User: The target is a RanBP2-type domain-containing protein from Gammaproteobacteria.
Target sequence: MKLIYSNENQFLVNNAKNILENHNIEVTLKNEFASGAAGVLAPIDTWVELWIINDIDEEKAETILAQALKQQGEHDWFCQQCQEQNDASFDSCWQCQTEKAS
Starting antibody Fv, heavy and light chains: VH: QVQLVQSGAEVKKPGASVKVSCKASGYTSLYNYDSWVRQAPGQGLEWMGWIVTLDGNKNYAQKLQGRVTMTTDTSTSTAYMELRSLRSDDTAVYYCARLIIGEEDSELLWGRGTLVTVSS VL: DIQMTQSPSSVSASVGDRVTITCRASQGIDDKLAWYQQKPGKAPKLLIYAADNLDSGVPSRFSGSGSGTDFTLTISSLQPEDFATYYCQQYSGYISTFGGGTKVEIK

Structure prediction before any mutation:
């Protein structure tokens, strides 16, 4: 098994699961990082993980998810001050100049 | 055994940019968790930020906002940290850290560090 | 940002001594505190995560305690290989911060 996706928003993880299952890729949900040291790197200890069962599916799964997630705009962020949508490359809101929340 | 291999030492002038790489030797994963920490000579550790691959989810230390960009290249299993508008107080050893994900357990690894010297 | 106040800045000790290092967070961080060991010229090494969990392979003479704002790293019987600098790290949100460090020196 290999980790293929994780997000703090469980809806996005379940959406990724449905996408891969619709392409006949076997997957499972896990919460492996909840009790480990992974949180010291990033706040992923509270995130649900999506794992592919068969390692041979890794490249196909990556391609499918990359296309699907890119089209959905999951990389964008919303300004906490003015609610404007901002590209992932912006460190501050293009509309009101409020810095991206940490 | 997996190792994190960082790019070599760099000497830069104030105002320039530096891009440090960190490659996971012997490990490939499409979903990576990377963190960057720096240490000025004789000083303590300073957290710079983290990045999660695939969806580009990331956060930077407030003092570095606007000057730092963290990226990854999954095809080469390499993380990058770029620091722009360099100042003399950016002179430091830059460390990457990565979660190496196994089927049954995971291991936190650190790179050996990259010295970046900013001098006129 | 959550500030971490680490004390003492240095301690002089002998092999076999009990060493205690503290970190105080400027606000509550639950149990989201890690302890690191760093030797000169080397990357930091994780010792303890979630305040009191030893990382794999860390000797049992290391222990951590605390929650909320006050945290302690204890070395029950100092060994020659334990002379190093120790750092705490809070990771309770999207941003992490380190304490200033504690250098443990031979007496």
């Amino acid at each position: 098994m290999k980790l293929i996706y994780s997000n703090e928003n469980q809806f996005l993880v379940n959406n990724a699961k449905n996408i891969l299952e619709n392409h006949n890729i076997e997957v499972t949900l896990k919460n492996e990082f909840a009790s480990g040291a992974a949180g010291v790197l990033a706040p992923i200890d509270t995130w649900v993980e999506l794992w592919i069962i068969n390692d041979i599916d890794e490249e196909k799964a990556e391609t499918i998810l990359a296309q699907a997630l890119k089209q959905q705009g999951e990389h964008d962020w919303f300004c906490q001050q003015c609610q404007e949508q901002n590209d992932a490359s912006f460190d501050s809101c293009w509309q009101c100049q409020t810095e991206k929340a940490s | 055994q997996v190792q994190l291999v960082q790019s070599g030492a760099e000497v830069k002038k104030p105002g320039a940019s530096v891009k440090v790489s960190c490659k996971a030797s012997g490990y490939t994963s499409l979903y990576n968790y990377d963190s960057w920490v720096r240490q000025a000579p004789g000083q303590g550790l300073e957290w710079m930020g983290w990045i999660v691959t695939l969806d580009g989810n990331k956060n930077y230390a407030q003092k570095l906002q606007g000057r730092v960009t963290m990226t990854t290249d999954t095809s080469t299993s390499t993380a990058y940290m770029e620091l722009r508008s360099l100042r003399s107080d950016d002179t430091a050893v830059y460390y990457c850290a990565r979660l190496i994900i196994g089927e049954e357990d995971s291991e936190l690894l650190w790179g050996r560090g990259t010295l970046v010297t900013v001098s006129s | 940002d959550i500030q971490m106040t680490q004390s003492p800045s240095s301690v002089s000790a002998s092999v076999g001594d009990r060493v205690t290092i503290t970190c105080r967070a400027s606000q509550g961080i639950d149990d989201k505190l890690a302890w690191y060991q760093q030797k000169p010229g080397k990357a930091p090494k994780l010792l303890i995560y979630a305040a009191d969990n030893l990382d794999s392979g860390v000797p049992s003479r290391f222990s951590g305690s605390g929650s909320g704002t006050d945290f302690t790293l204890t070395i029950s019987s100092l060994q020659p290989e334990d002379f190093a600098t120790y750092y705490c790290q809070q990771y309770s949100g999207y941003i992490s911060t380190f304490g200033g460090g504690t250098k443990v020196e031979i007496k």
Residues are numbered sequentially along each chain. The structures and binding changes discussed here are a computational model's predictions, not observations. Round 1 makes three heavy-chain edits: Y to R at position 31 in CDR-H1, V to S at position 52 in CDR-H2, and S to A at position 106 in CDR-H3. What do the old residues touch, and what happens?

Advisor: Y31 lies against the target's L3, I4, Y5 and S6, and its side chain hydrogen-bonds to the backbone of S6. V52 rests on target W47, while S106 only grazes target F33. With the three edits together, predicted binding is reduced, so the starting design remains the working design. The model doesn't settle on a reliable placement, so new contacts can't be read. One plausible factor is arginine's charge beside the nonpolar L3 and I4, but the round can't separate the edits.

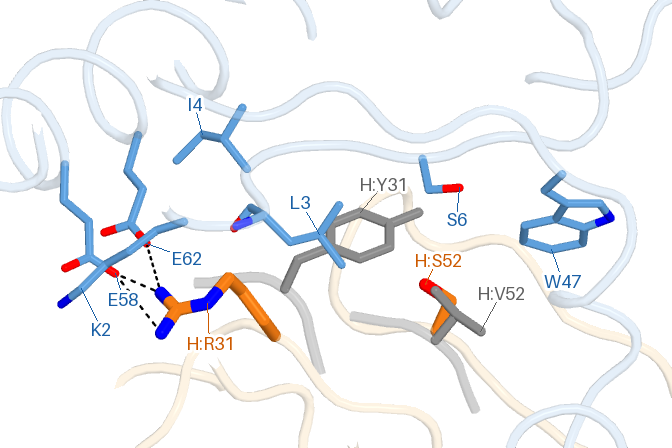
Heavy-chain Y31R and V52S near target residues L3, I4, S6 and W47, with old side chains gray, new ones orange and the target blue. Each close-up shows one of several predicted models, with close polar atoms joined by dashes; some don't hold up in repeat predictions, and the text doesn't count them.

User: Round 2 has one edit, heavy-chain Y to I at position 31. It swaps the aromatic ring and hydroxyl for a smaller, purely nonpolar side chain. Does that matter?

Advisor: The calculation calls it neutral: predicted affinity is about unchanged, and the edit isn't carried forward. I31 still touches target L3, I4, Y5 and S6, but the hydrogen bond to the S6 backbone is gone. Keeping the nonpolar contact probably makes up for losing that bond.

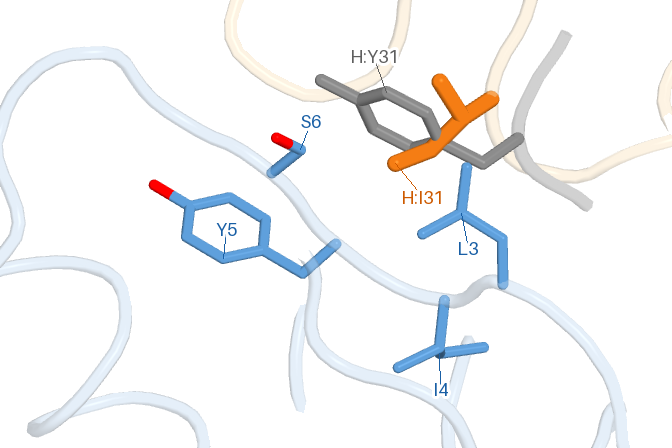
Heavy-chain Y31I beside target residues L3, I4, Y5 and S6.

User: Round 3 combines heavy-chain S to M at position 29 in CDR-H1, heavy-chain L to W at position 99 in CDR-H3, and light-chain A to W at position 34 in CDR-L1. What is there beforehand?

Advisor: Heavy-chain L99 sits against target F33 and A38. Heavy-chain S29 lightly touches target E58, and light-chain A34 lightly touches target V40. The combination is predicted to bind worse, and the working design stays as it was. Again the modelled placement is too uncertain to assign new contacts. All three side chains grow, so crowding is a reasonable suspicion, though no single edit can be blamed.

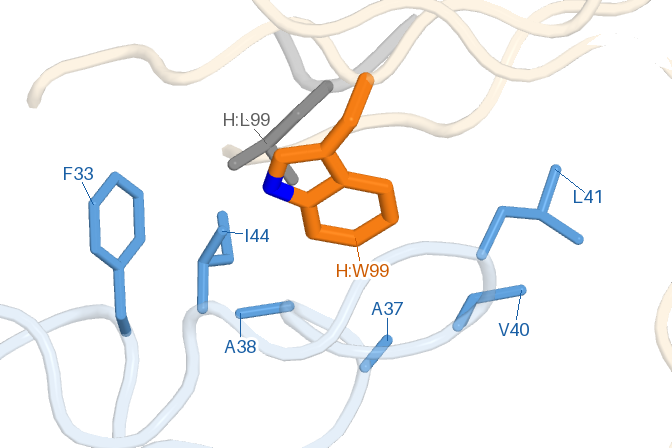
Heavy-chain L99W near target residues F33, A38, V40 and L41.

User: In round 4, heavy-chain S to W at position 35 puts a large aromatic residue in CDR-H1, where the small serine touches target L41. What does the model make of it?

Advisor: Predicted binding is essentially unchanged, so S35 stays. W35 still meets L41, but the whole pose shifts. Heavy-chain L54 gains target A66, N57 gains W47, and L99 trades F33 for L41; light-chain Y94 loses E8. The gains and losses may roughly cancel.

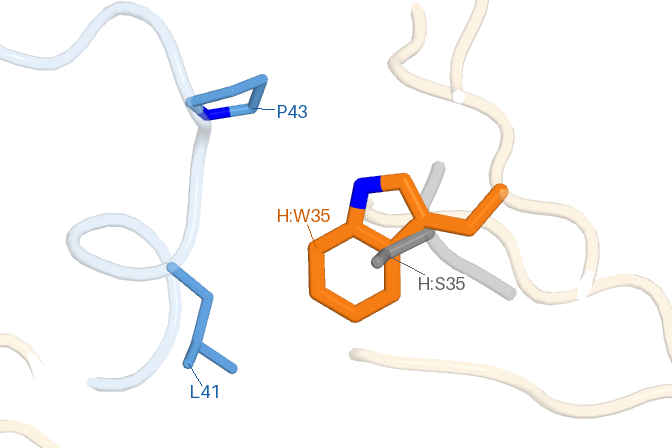
Heavy-chain S35W beside target residues L41 and P43.

User: Round 5 edits heavy-chain L to T at position 30 in CDR-H1. The leucine lies against two acidic target residues, E58 and E62. What does threonine do?

Advisor: The edit is favored by the calculation and joins the working design. T30 keeps contact with E58 and E62, and adds hydrogen bonds to E58 from both its backbone and its side chain. Nearby, heavy-chain Y31 and Y33 each gain a hydrogen bond to target S6, and L54 reaches A66. A polar side chain likely suits these acidic neighbors better than a greasy one.

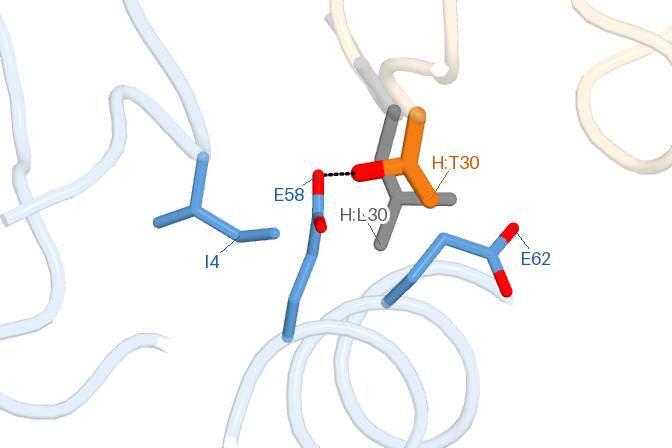
Heavy-chain L30T facing target residues E58 and E62, with I4 nearby.

User: Round 6 turns to the light chain: K to R at position 32 in CDR-L1. The lysine forms a salt bridge with target D45. Is arginine any different?

Advisor: Hardly, according to the model: predicted affinity is about the same, and K32 is retained. R32 forms the same salt bridge with D45. The simplest inference is that either positive charge serves here.

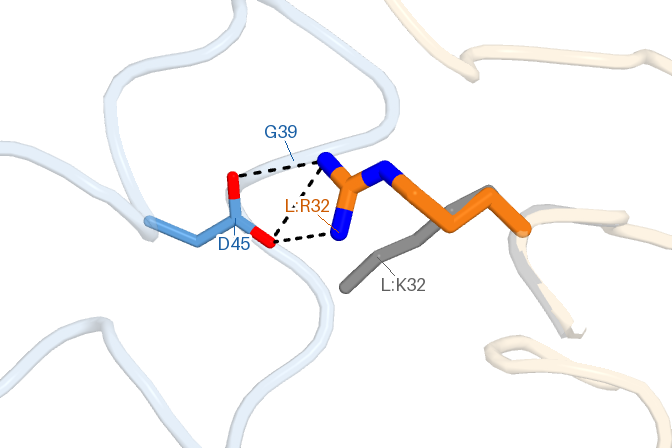
Light-chain K32R opposite target residue D45, with G39 nearby.

User: Round 7 groups three heavy-chain edits: Y to F at position 31, L to T at position 99, and E to K at position 107 in CDR-H3. What do they replace?

Advisor: Y31 touches target L3, I4, Y5 and S6 and hydrogen-bonds to both the backbone and side chain of S6. L99 contacts target F33 and A38, and E107 has no lasting contact. Together the edits are predicted to be beneficial, and all three are carried forward. F31 keeps its four neighbors without the hydrogen bonds, T99 keeps only A38, and K107 still touches nothing consistently. Elsewhere, heavy-chain W47 hydrogen-bonds to the L41 backbone, N57 hydrogen-bonds to target E8, and W110 meets L41. Heavy-chain Y33 loses its bond to S6, while E103 no longer sits close to the like-charged target D55. Those shifts may explain the gain, but it can't be credited to one edit.

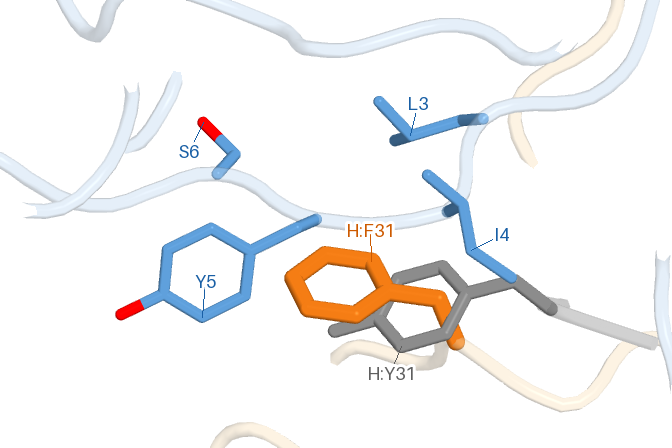
Heavy-chain Y31F against target residues L3, I4, Y5 and S6.

User: Round 8 edits heavy-chain K to P at position 58 in CDR-H2, light-chain K to R at position 32, and light-chain Y to F at position 49 in the framework. What is at stake?

Advisor: Heavy-chain K58 makes only a slight contact with target D87. Light-chain K32 pairs with D45, and Y49 rests on G36 and A37. The set is expected to reduce affinity, so none of it is kept. P58 has no lasting target contact, whereas R32 and F49 preserve their predecessors' contacts. Heavy-chain W50 gains I44 and S106 gains a hydrogen bond to the A38 backbone, but L54 loses E62 and N57 loses its hydrogen bond to E8. That last loss may contribute; the round alone doesn't identify the responsible edit.

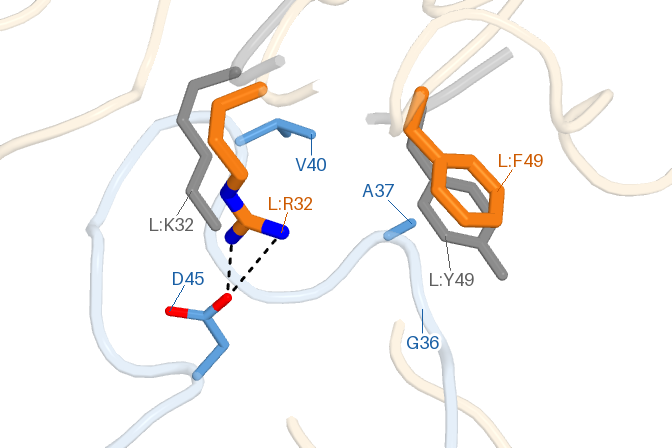
Light-chain Y49F and K32R near target residues G36, A37 and D45.

User: Round 9 makes three heavy-chain edits: T to Y at position 28 and S to H at position 29, both in CDR-H1, plus A to F at position 97 in CDR-H3. Do the old residues do much?

Advisor: Very little directly. T28 has no lasting contact, S29 brushes target E58, and A97 brushes L41. Yet the combination is strongly disfavored by the calculation, and the working design is unchanged. H29 does hydrogen-bond to E62, and F97 touches V40 and L41, but T30 loses its backbone hydrogen bond to E58 and its close contact with E58 and E62. The larger side chains may disturb T30's arrangement, though their effects can't be separated.

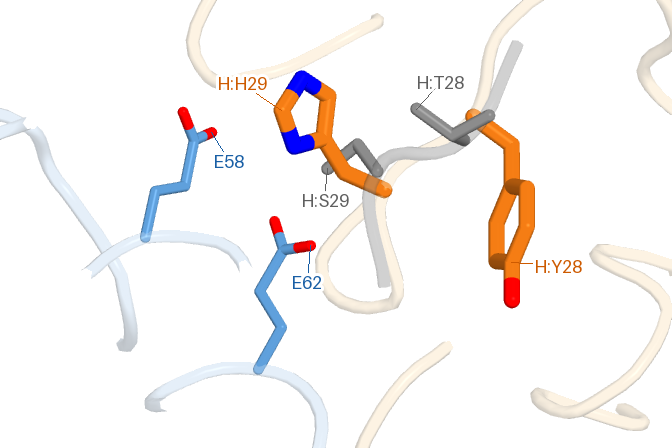
Heavy-chain S29H and T28Y near target residues E58 and E62, with the old binder laid onto the new pose.

User: Round 10 takes heavy-chain K to P at position 58 alone. The lysine makes that slight contact with target D87. How does the single edit fare?

Advisor: It is predicted to bind worse, and K58 stays. P58 reaches no target residue consistently, and N57 again loses its hydrogen bond to E8. New contacts from heavy-chain Y33 to A42, heavy-chain W50 to I44 and light-chain A34 to V40 don't rescue it. Losing a positive charge near acidic D87 is one likely cost.

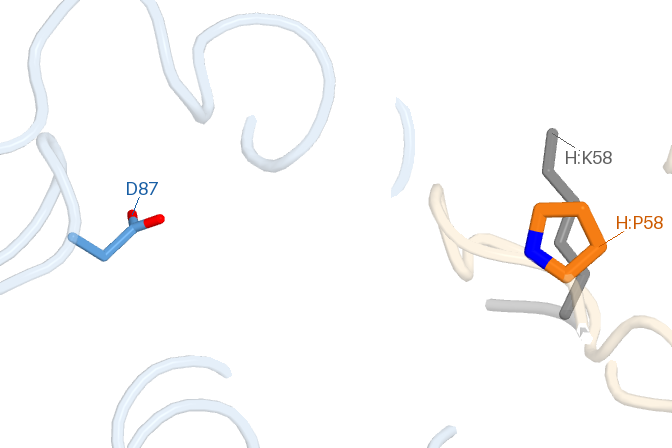
Heavy-chain K58P near target residue D87.

User: Round 11 combines heavy-chain Y to V at position 33 in CDR-H1, heavy-chain T to L at position 53 in CDR-H2, and light-chain Y to F at position 49. What are the starting contacts and the result?

Advisor: Heavy-chain Y33 touches target I44 and W47, T53 has no lasting contact, and light-chain Y49 lies on G36 and A37. Predicted binding is improved, and all three edits enter the working design. V33 keeps I44 but drops W47, L53 remains without steady contact, and F49 keeps both neighbors. Heavy-chain Y27 gains a hydrogen bond to E58, and T30 gains contact with I4 and a hydrogen bond to E62. L54 gives up E62 and L69. The added polar contacts with the two glutamates may help, but the edits' separate contributions are unknown.

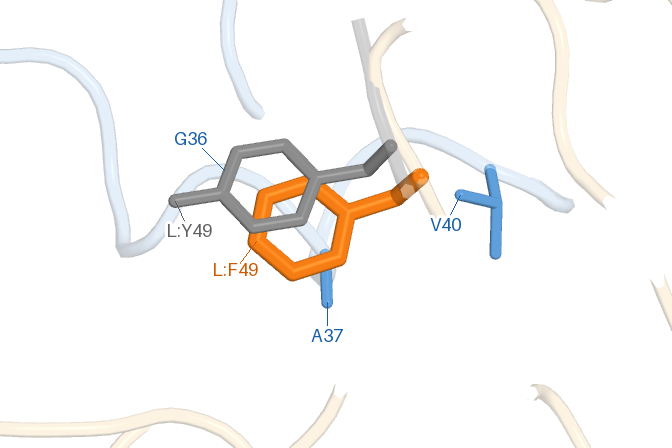
Light-chain Y49F over target residues G36 and A37, with V40 nearby.

User: Round 12 edits heavy-chain D to L at position 55 in CDR-H2. The aspartate hydrogen-bonds to target Y5 and N7 and also touches Y5 and L69. Can leucine stand in?

Advisor: Not in this model: the edit is predicted to be severely deleterious, and D55 stays. L55 still touches Y5 and L69, but cannot replace the side-chain hydrogen bonds. Heavy-chain L54 also loses Y5 and L65, and N57 loses its bond to E8. The lost polar interactions are the likeliest reason.

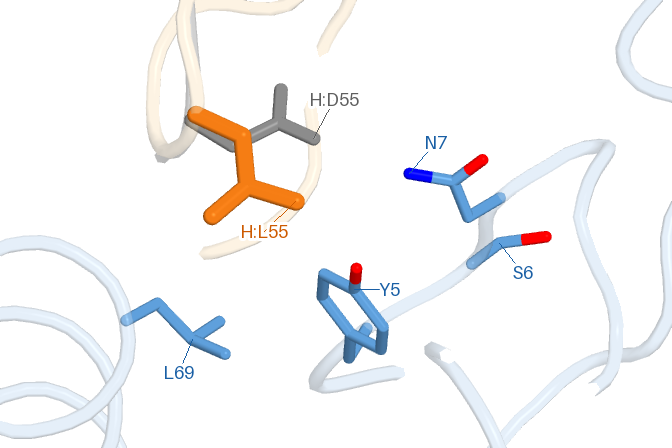
Heavy-chain D55L beside target residues Y5, N7 and L69.

User: Round 13 is heavy-chain F to L at position 31. The phenylalanine now touches target L3, I4, Y5, S6, I44 and W47. What does leucine hold on to?

Advisor: Only L3, and predicted affinity drops sharply, so F31 remains. T30 also loses its hydrogen bonds to E58 and E62, and N57 loses the one to E8. The smaller side chain probably covers too little of this patch. Isoleucine was tolerated in the starting design, where it kept its neighbors, so an aromatic ring isn't shown to be essential in every context.

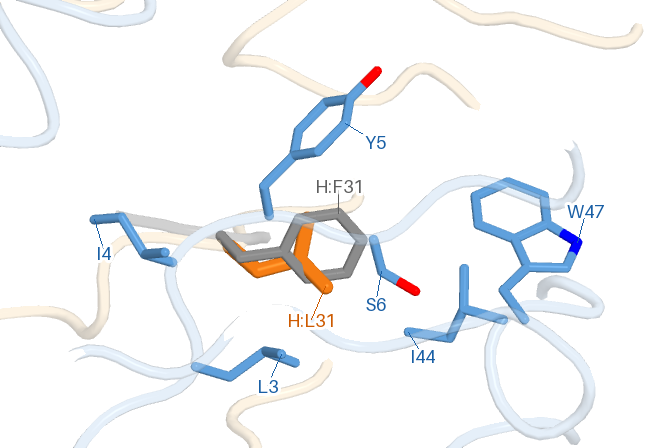
Heavy-chain F31L near target residues L3, I4, Y5, S6, I44 and W47.

User: Round 14 edits heavy-chain N to I at position 57 in CDR-H2, where the asparagine hydrogen-bonds to target E8. What follows?

Advisor: The edit is disfavored by the calculation, and N57 is kept. I57 only lightly touches N7 and has no side-chain group to hydrogen-bond with E8, a probable cause of the decline. Heavy-chain L54 gains L69 and light-chain Y94 gains E8, but F31 loses I4.

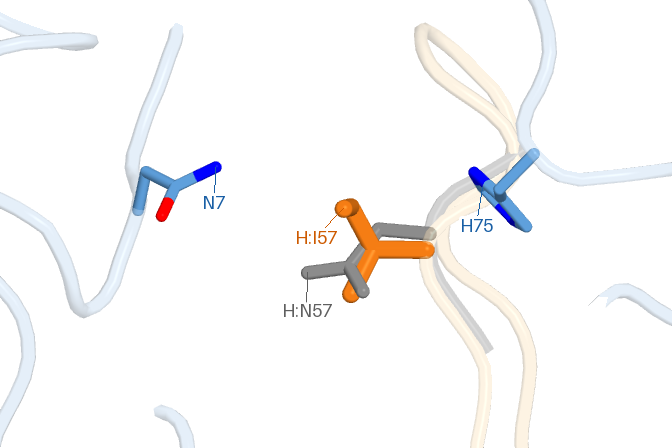
Heavy-chain N57I near target residues N7 and H75, with the old binder laid onto the new pose.

User: Round 15 edits heavy-chain S to Y at position 106 in CDR-H3. The serine touches target A38 and hydrogen-bonds to its backbone. Does a larger aromatic residue improve on that?

Advisor: No, it is predicted to bind worse, and S106 stays. Y106 touches A37 and A38 but loses the hydrogen bond. Heavy-chain E103 gains K2 but loses W51 and again sits near like-charged target D55. T30 loses contact with E58 and its hydrogen bond to E62, while light-chain Y94 gains E8. Tyrosine's bulk may be what unsettles these neighbors.

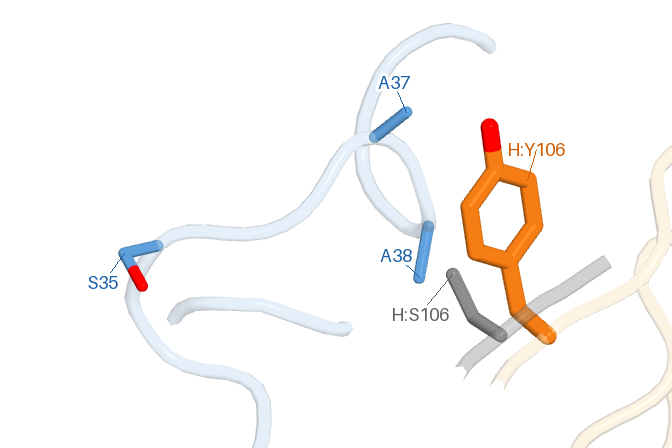
Heavy-chain S106Y near target residues S35, A37 and A38.

User: Which design is best overall, and what does it contain?

Advisor: The best is the working design from round 11, predicted to bind far better than the start. It carries heavy-chain L30T, Y31F, Y33V, T53L, L99T and E107K, plus light-chain Y49F.
Final heavy and light chains: VH: QVQLVQSGAEVKKPGASVKVSCKASGYTSTFNVDSWVRQAPGQGLEWMGWIVLLDGNKNYAQKLQGRVTMTTDTSTSTAYMELRSLRSDDTAVYYCARTIIGEEDSKLLWGRGTLVTVSS VL: DIQMTQSPSSVSASVGDRVTITCRASQGIDDKLAWYQQKPGKAPKLLIFAADNLDSGVPSRFSGSGSGTDFTLTISSLQPEDFATYYCQQYSGYISTFGGGTKVEIK

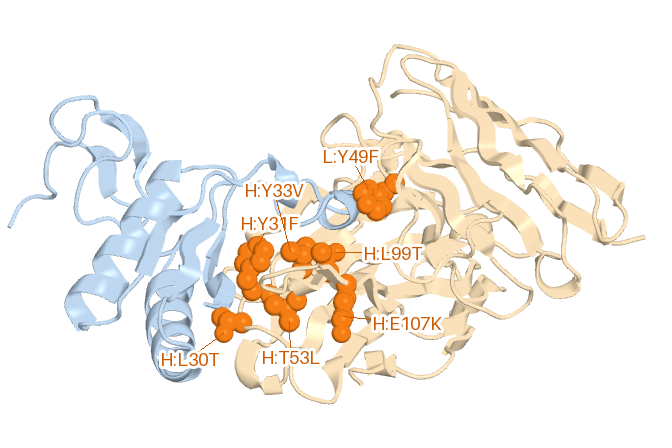
The whole final complex, with the target pale blue, the binder pale orange and side chains changed from the start shown as orange spheres.

User: What does this target want from a binder?

Advisor: The predictions favor a nonpolar side chain at heavy-chain 31 that spans the patch around L3, I4 and Y5; phenylalanine does this in the final design, while leucine covers too little. Beside it, position 30 favors a small polar residue such as threonine, facing E58 and E62. Heavy-chain D55 and N57 are worth keeping for their hydrogen bonds to Y5, N7 and E8, since nonpolar replacements are predicted to weaken binding. K58 also merits keeping over proline, despite its slight contact.

On the other side of the site, light-chain position 32 wants a positive charge opposite D45, with lysine and arginine about equal. Light-chain F49 can cover G36 and A37 without a hydroxyl, though its own effect on affinity isn't isolated. Heavy-chain S106 favors staying small and polar beside A38. Position 35 tolerates tryptophan without predicted benefit.

The combined edits call for more caution. V33, L53, T99 and K107 belong to improved combinations, but none is proven helpful alone. Likewise, arginine at heavy-chain 31 and added bulk at heavy-chain 28, 29, 97 and 99 or light-chain 34 appear only in losing combinations: reasons for care, not firm prohibitions.